# Designing a minibinder against a Chitinophaga SHOCT domain-containing protein

The target is a SHOCT domain-containing protein from Chitinophaga, and the sequence used here may represent just one domain.

Target sequence: MFFLSAHLCYSQTNYATLKEAKEATKDGYKTSSGWVIKEGDKIKIGTGSTGNKVFAYIYNAPGITLDISRTPLPTGFAHKNATVKNITFNGFKKTGYTPIIVVGMGVLNNFQIEIDNAITSGEVLVPAEFAKKEATVSSAPAASMADELKKLKDLLDSGAITKEEYETMKKKVIGQ

Starting binder, 68 residues: GEEEEYRRLSGLADALEDILPFIQEVLARIEHDGEMAPIVRLLYRTFYGLKPIYDAVVERIEDLEARR

Folding the sequences together gives this model.
């Protein structure tokens, strides 16, 4: 188990002090793509990132409900909108503080989101206008080709297409 | 005064920084053990009851440090 991913530049935000965390987020939380998430916003839930599509980074928030265990957001909420209620923080003076987005899903209990991990894992979807900012400048045909080849490889690995189909489609994508 | 408040709050924060991460460590070991479910619920309740107190204490400490 290697949990030194903070050294892997995953864009995990960590504030040195609680004051810095609160000041940095008083007008919303700015993600690495430039998307600002603020109270009242609607955010789109994606798909759970574990093997059974169970959410790893979205789970019940402490509140008025009796179940304060770390219960994942039910998978039935995939692709629904969540309403941002507030921003809070995990952590301590010794470790620093990481942002948590508290959301409502139209039920009595709220859920909390480890927002940076949720975005990276696809459990929260970045709006389309901000998703383009993560693309590095490259030749557009090459970038589109790389995306198509990756999609074809994923289909092959999942068993959705045969090896022969993969090779045929790959040649078409490359322009042959 | 503020100097005495700072000393008391710093002591409280230090104590909570010993307790709260330890609760998290215990939870990491037992939270998926169904036989431990009642204990897990109590530990989560304790953690979420104390964490806001810790945060409020730290916020006040940070305000006092800014004044010197």

The site includes the target's F89 to K94 stretch, which runs from a strand into a loop, the helical residues L18, K19 and K22, and loop residues P62 and I68 to R70. Two binder helices lie against it, with several side chains gathered around the target's F92 and Y44 resting on its I68 to R70.

All structures and effects on binding described here are computed predictions, with no experimental test behind them. Each trial mutates the binder and is compared with the current lead, initially the starting design.

## Trial 1: E to M at position 17, E to R at position 31

The binder's E17, in the first helix, lies against the target's F92 and K94 and hydrogen-bonds to the K93 backbone. Its loop residue E31 only grazes the target's R70.

The pair ranks far worse, and no reliable bound arrangement emerges. Methionine lacks the carboxylate for that backbone bond, and arginine may repel R70, but the two effects cannot be separated.

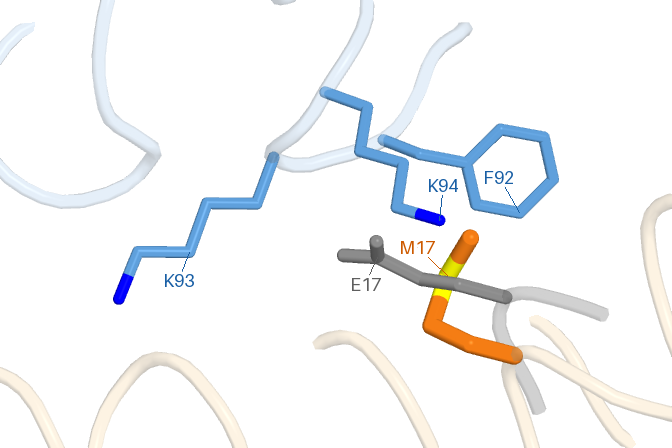
E to M at binder position 17 beside target F92, K93 and K94, with the old side chain gray, the new one orange and target residues blue. Each close-up shows one of several predicted models, with close polar atoms joined by dashes; some don't hold up in repeat predictions, and the text doesn't count them.

## Trial 2: E to R at position 17, F to W at position 47

This trial changes E17 along with the binder's F47, a second-helix residue that also contacts the target's F92.

Again the design ranks far worse and cannot be placed with confidence. A positive charge near the target's lysines could be unfavorable, as could a bulkier ring beside F92.

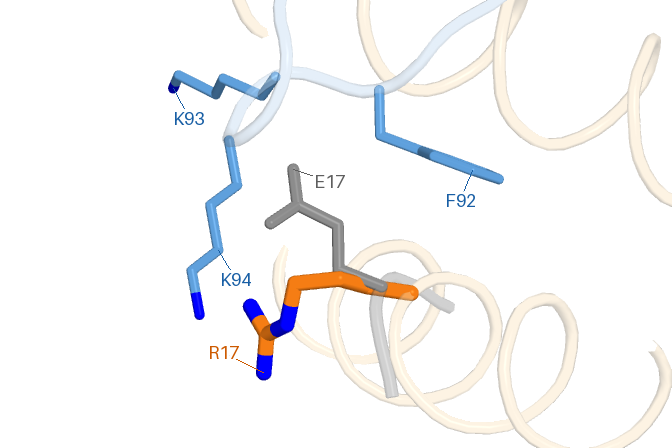
E to R at binder position 17, with target F92, K93 and K94.

## Trial 3: E to I at position 17, E to A at position 59

Alongside E17, this trial replaces the binder's E59, which forms a salt bridge with the target's K22.

The result ranks far worse, with an uncertain binding position. Removing acids from two lysine-bearing patches plausibly costs electrostatic attraction.

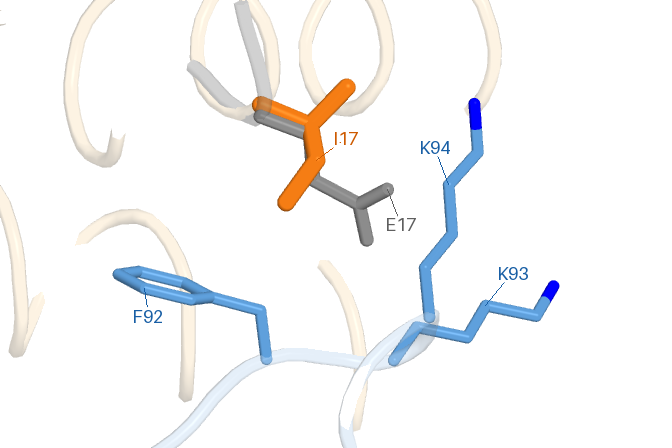
E to I at binder position 17, with target F92, K93 and K94.

## Trial 4: E to T at position 17, E to Q at position 62

E17 now changes together with the binder's E62, which touches the target's L18 and hydrogen-bonds to the backbone of L18 and K19.

This design also ranks far worse and yields no trustworthy complex. Both replacements are polar but uncharged, so charge may matter, though threonine also has less reach. The starting design remains the current lead.

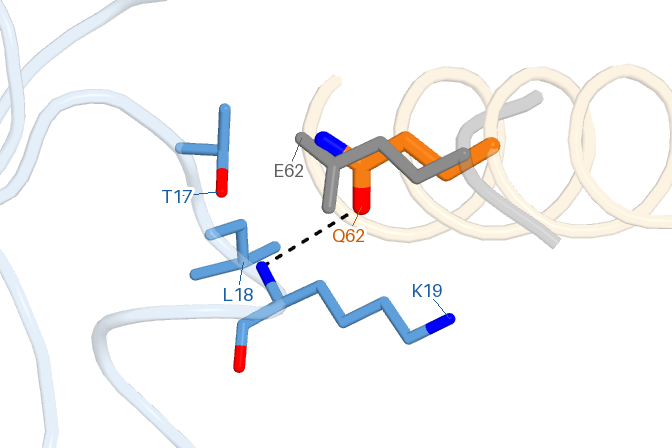
E to Q at binder position 62, with target T17, L18 and K19.

## Trial 5: P to V at position 21

The binder's P21 sits within the first helix, against the target's F92.

Valine ranks better and is carried forward. It keeps the F92 contact, while the binder's E17 loses its bond to the K93 backbone. The contacts show no obvious gain, but valine restores the backbone NH that proline lacks, which may steady the helix.

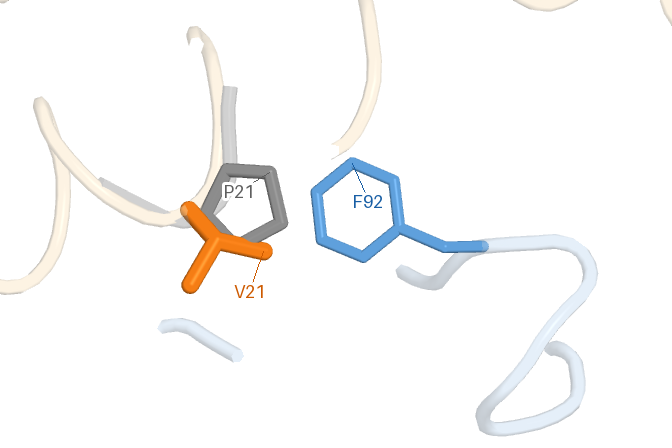
P to V at binder position 21, with target F92.

## Trial 6: Q to I at position 24, E to K at position 59

The binder's Q24 rests on the target's F92. E59, in the current lead, touches the target's L18 and pairs with K22.

Together the mutations rank far worse. I24 still meets F92, whereas K59 loses the salt bridge and only brushes L18. Placing lysine opposite K22 is the likelier cause, although isoleucine may contribute.

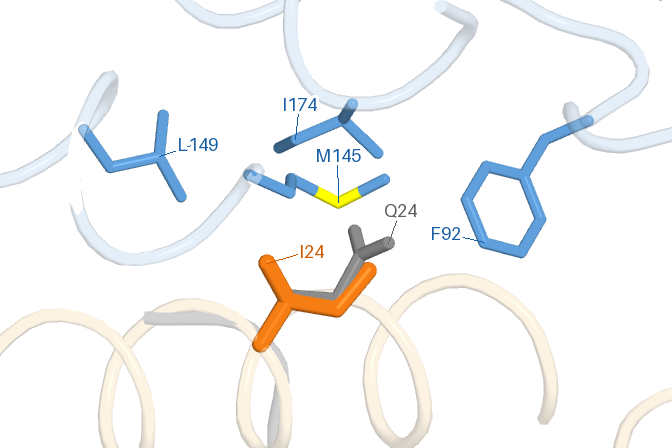
Q to I at binder position 24, with the old binder laid onto the new pose and target F92, M145, L149 and I174 drawn.

## Trial 7: D to E at position 55, A to S at position 56

In the binder's second helix, D55 contacts the target's L18, while A56 makes no consistent contact.

The combination ranks better, and both mutations join the current lead. E55 still lies against L18, and S56 stays off the interface. Glutamate's greater reach and helix preference could help, but neither mutation is tested alone.

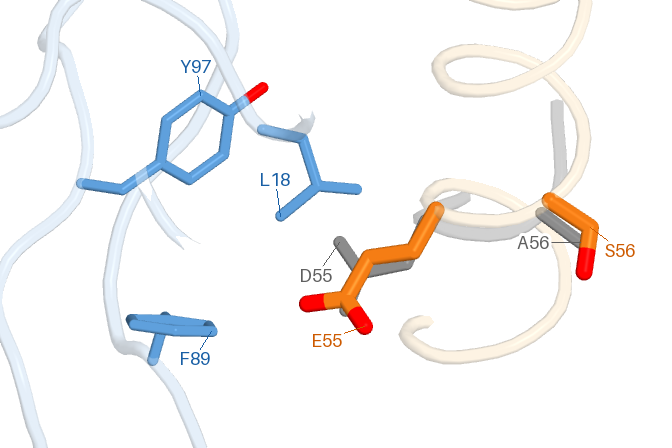
D to E at binder position 55 and A to S at position 56, with target L18, F89 and Y97.

## Trial 8: V to Y at position 58

The binder's V58 nestles against the target's L18 and K93.

Tyrosine ranks far worse. It touches K93 but leaves L18, and a hydrogen bond that the current lead makes between binder Y48 and target Q112 disappears. The ring is probably too large for the space valine fills.

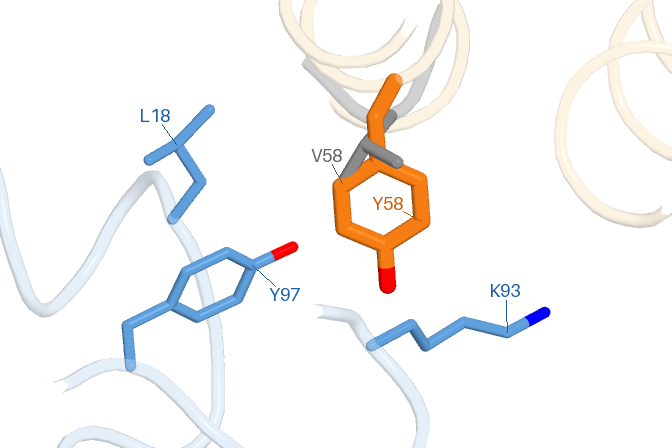
V to Y at binder position 58, with target L18, K93 and Y97.

## Trial 9: E to V at position 17, A to G at position 66

The binder's E17 still contacts the target's F92 and K94, and now hydrogen-bonds to the K94 backbone. A66, late in the second helix, skims the target's K19.

This pair ranks far worse. V17 hardly reaches F92, G66 has no lasting contact, and the binder's K51 loses its bond to the target's G91 backbone. Lost contacts at 17 and a helix loosened by glycine are both plausible causes.

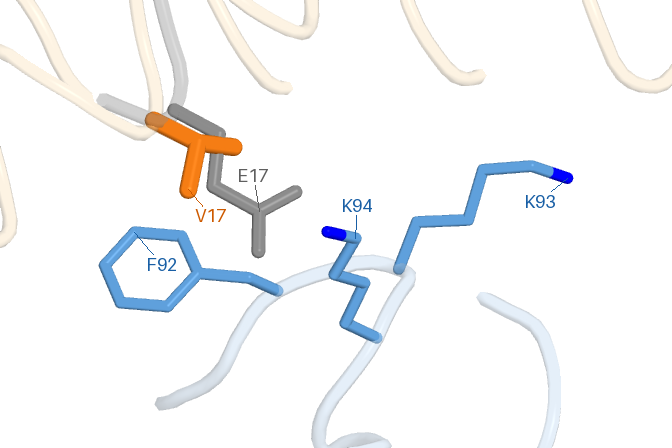
E to V at binder position 17, with target F92, K93 and K94.

## Trial 10: E to I at position 55

The binder's E55 lies against the target's L18.

Isoleucine ranks about the same, so E55 stays. I55 maintains the L18 contact, suggesting that charge is dispensable here. The binder also loses Y48's bond to Q112, K51's bond to the F89 backbone and E59's contact with L18, so those losses need not be costly.

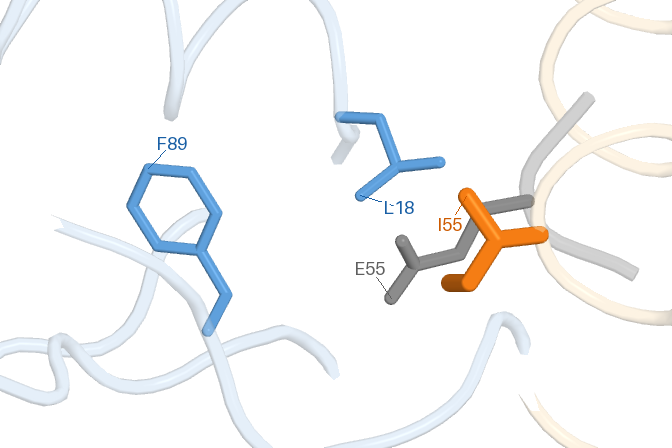
E to I at binder position 55, with target L18 and F89.

## Trial 11: E to L at position 31, K to H at position 51

The binder's E31 is at the fringe, near the target's R70. Its K51 is central, touching the target's F92 and hydrogen-bonding to the F89 and G91 backbone.

The design ranks far worse. L31 makes no stable contact, H51 retains only the G91 bond, and the Y48 bond to Q112 goes. Histidine, shorter and mostly neutral, probably substitutes poorly for lysine, though position 31 may share responsibility.

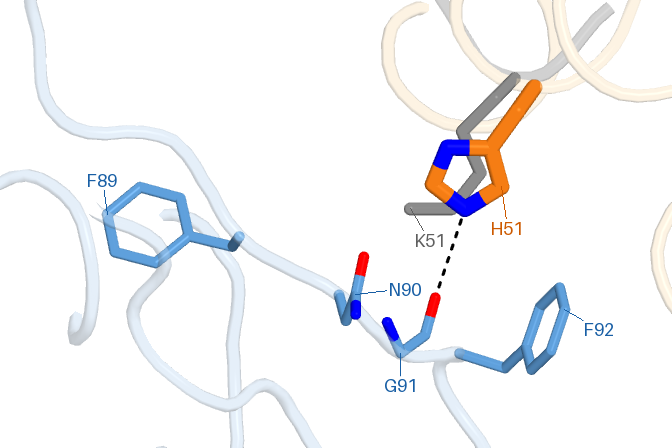
K to H at binder position 51, with target F89, N90, G91 and F92.

## Trial 12: E to F at position 62

The binder's E62 contacts the target's T17 and L18 and accepts hydrogen bonds from the L18 and K19 backbone.

With phenylalanine, the design ranks far worse. The ring covers T17, L18 and K19 but cannot make those bonds, and the binder's Y48 and K51 lose their bonds to Q112 and G91. Exposed backbone NH groups here seem to favor a carboxylate.

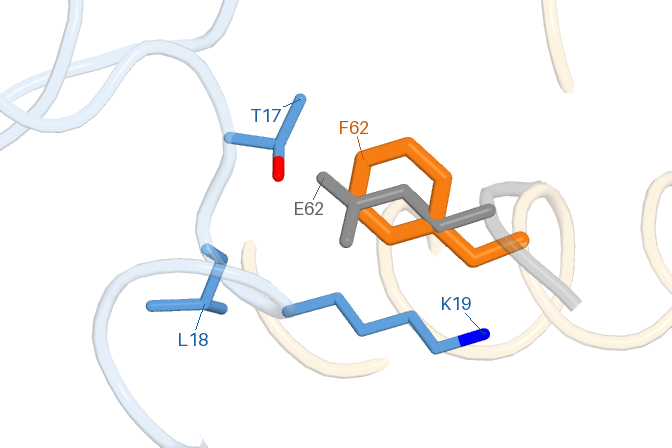
E to F at binder position 62, with target T17, L18 and K19.

## Trial 13: E to W at position 17, E to F at position 55

Aromatic residues replace the binder's E17, which meets the target's F92 and K94, and E55, which meets L18.

The variant ranks worse. W17 contacts F92, K94 and T95 without the backbone bond, while F55 reaches L18, F89 and Y97. The binder's K51 trades its G91 bond for one to N90, and V21 and F47 lose F92. The added bulk may disturb the fit around F92, outweighing the new contacts.

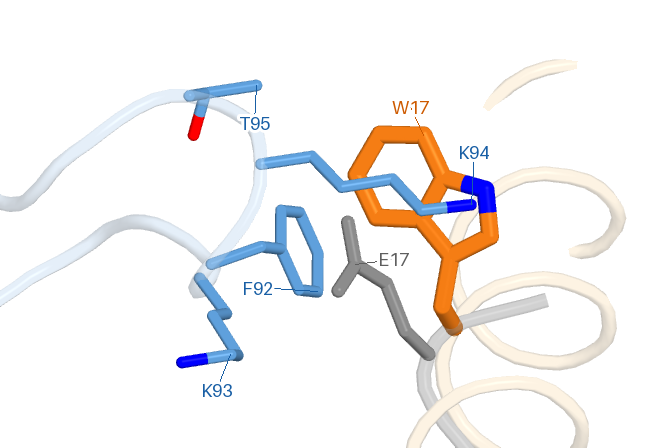
E to W at binder position 17, with target F92, K93, K94 and T95.

## Trial 14: K to D at position 51

This time the binder's K51, which links the target's F89 and G91 backbone and leans on F92, changes alone.

Aspartate ranks worse. It makes neither backbone bond and scarcely meets F92, and Y48 again loses its bond to Q112. Backbone carbonyls need a hydrogen-bond donor, which likely explains why a short acid suits them poorly.

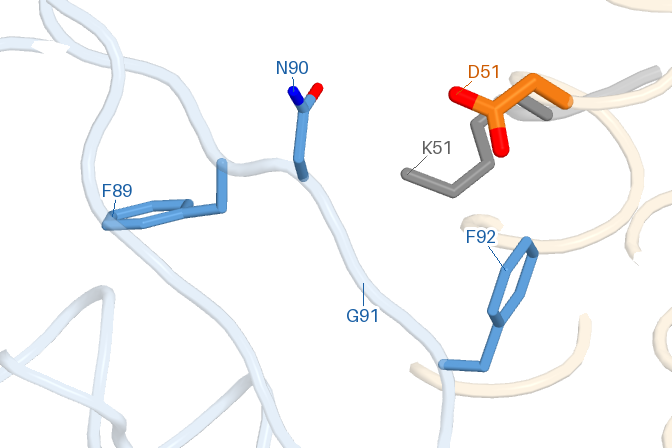
K to D at binder position 51, with target F89, N90, G91 and F92.

## Trial 15: F to M at position 47

The binder's F47 sets its ring against the target's F92.

The methionine variant ranks worse. M47 has no persistent target contact, the binder's K51 loses both G91 and F92, and Y48 loses its bond to Q112. The rigid ring may support the neighboring interactions as well as its own.

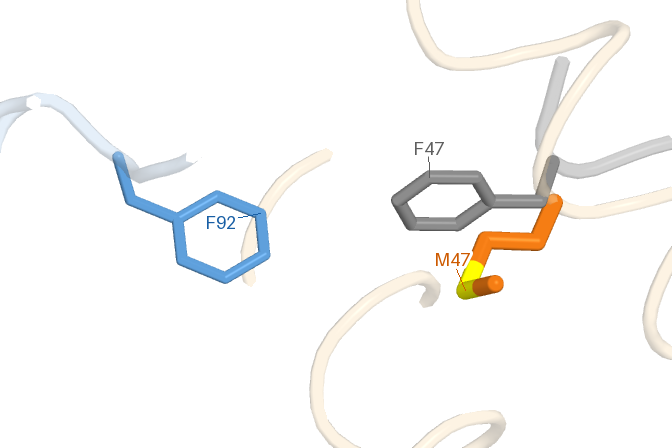
F to M at binder position 47, with target F92.

## The final design

The best design comes from trial 7 and carries P to V at position 21, D to E at position 55 and A to S at position 56. It ranks far better than the start, and its interface is predicted with confidence.

Final sequence: GEEEEYRRLSGLADALEDILVFIQEVLARIEHDGEMAPIVRLLYRTFYGLKPIYESVVERIEDLEARR

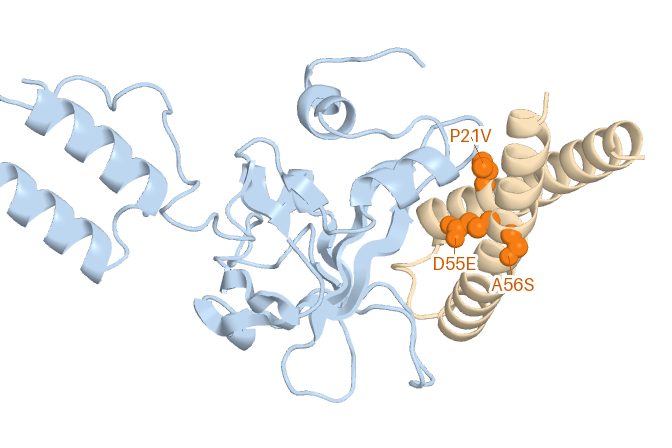
The whole final complex, with the target pale blue, the binder pale orange and side chains that differ from the start as orange spheres.

## What this target wants from a binder

The predictions favor a close fit around the target's F92, supplied by binder positions 17, 20, 21, 24, 47, 51 and 54. Valine is preferred to proline at 21, and phenylalanine to methionine at 47. Near the target's L18, compact valine suits 58, while 55 accepts glutamate or isoleucine. The binder's Y44, Y48 and Y54 also contact the target, but alternatives are untested.

The favored polar residues complement the target's backbone: lysine at 51 for the F89 and G91 carbonyls, and glutamate at 62 for the L18 and K19 NH groups. Glutamates at 17 and 59, near the target's K94 and K22, also look worth keeping, though each is only ever changed alongside another mutation.

The predictions argue against removing these charges, putting a large ring at 58 or 62, or gaining peripheral contacts at the expense of the fit around F92.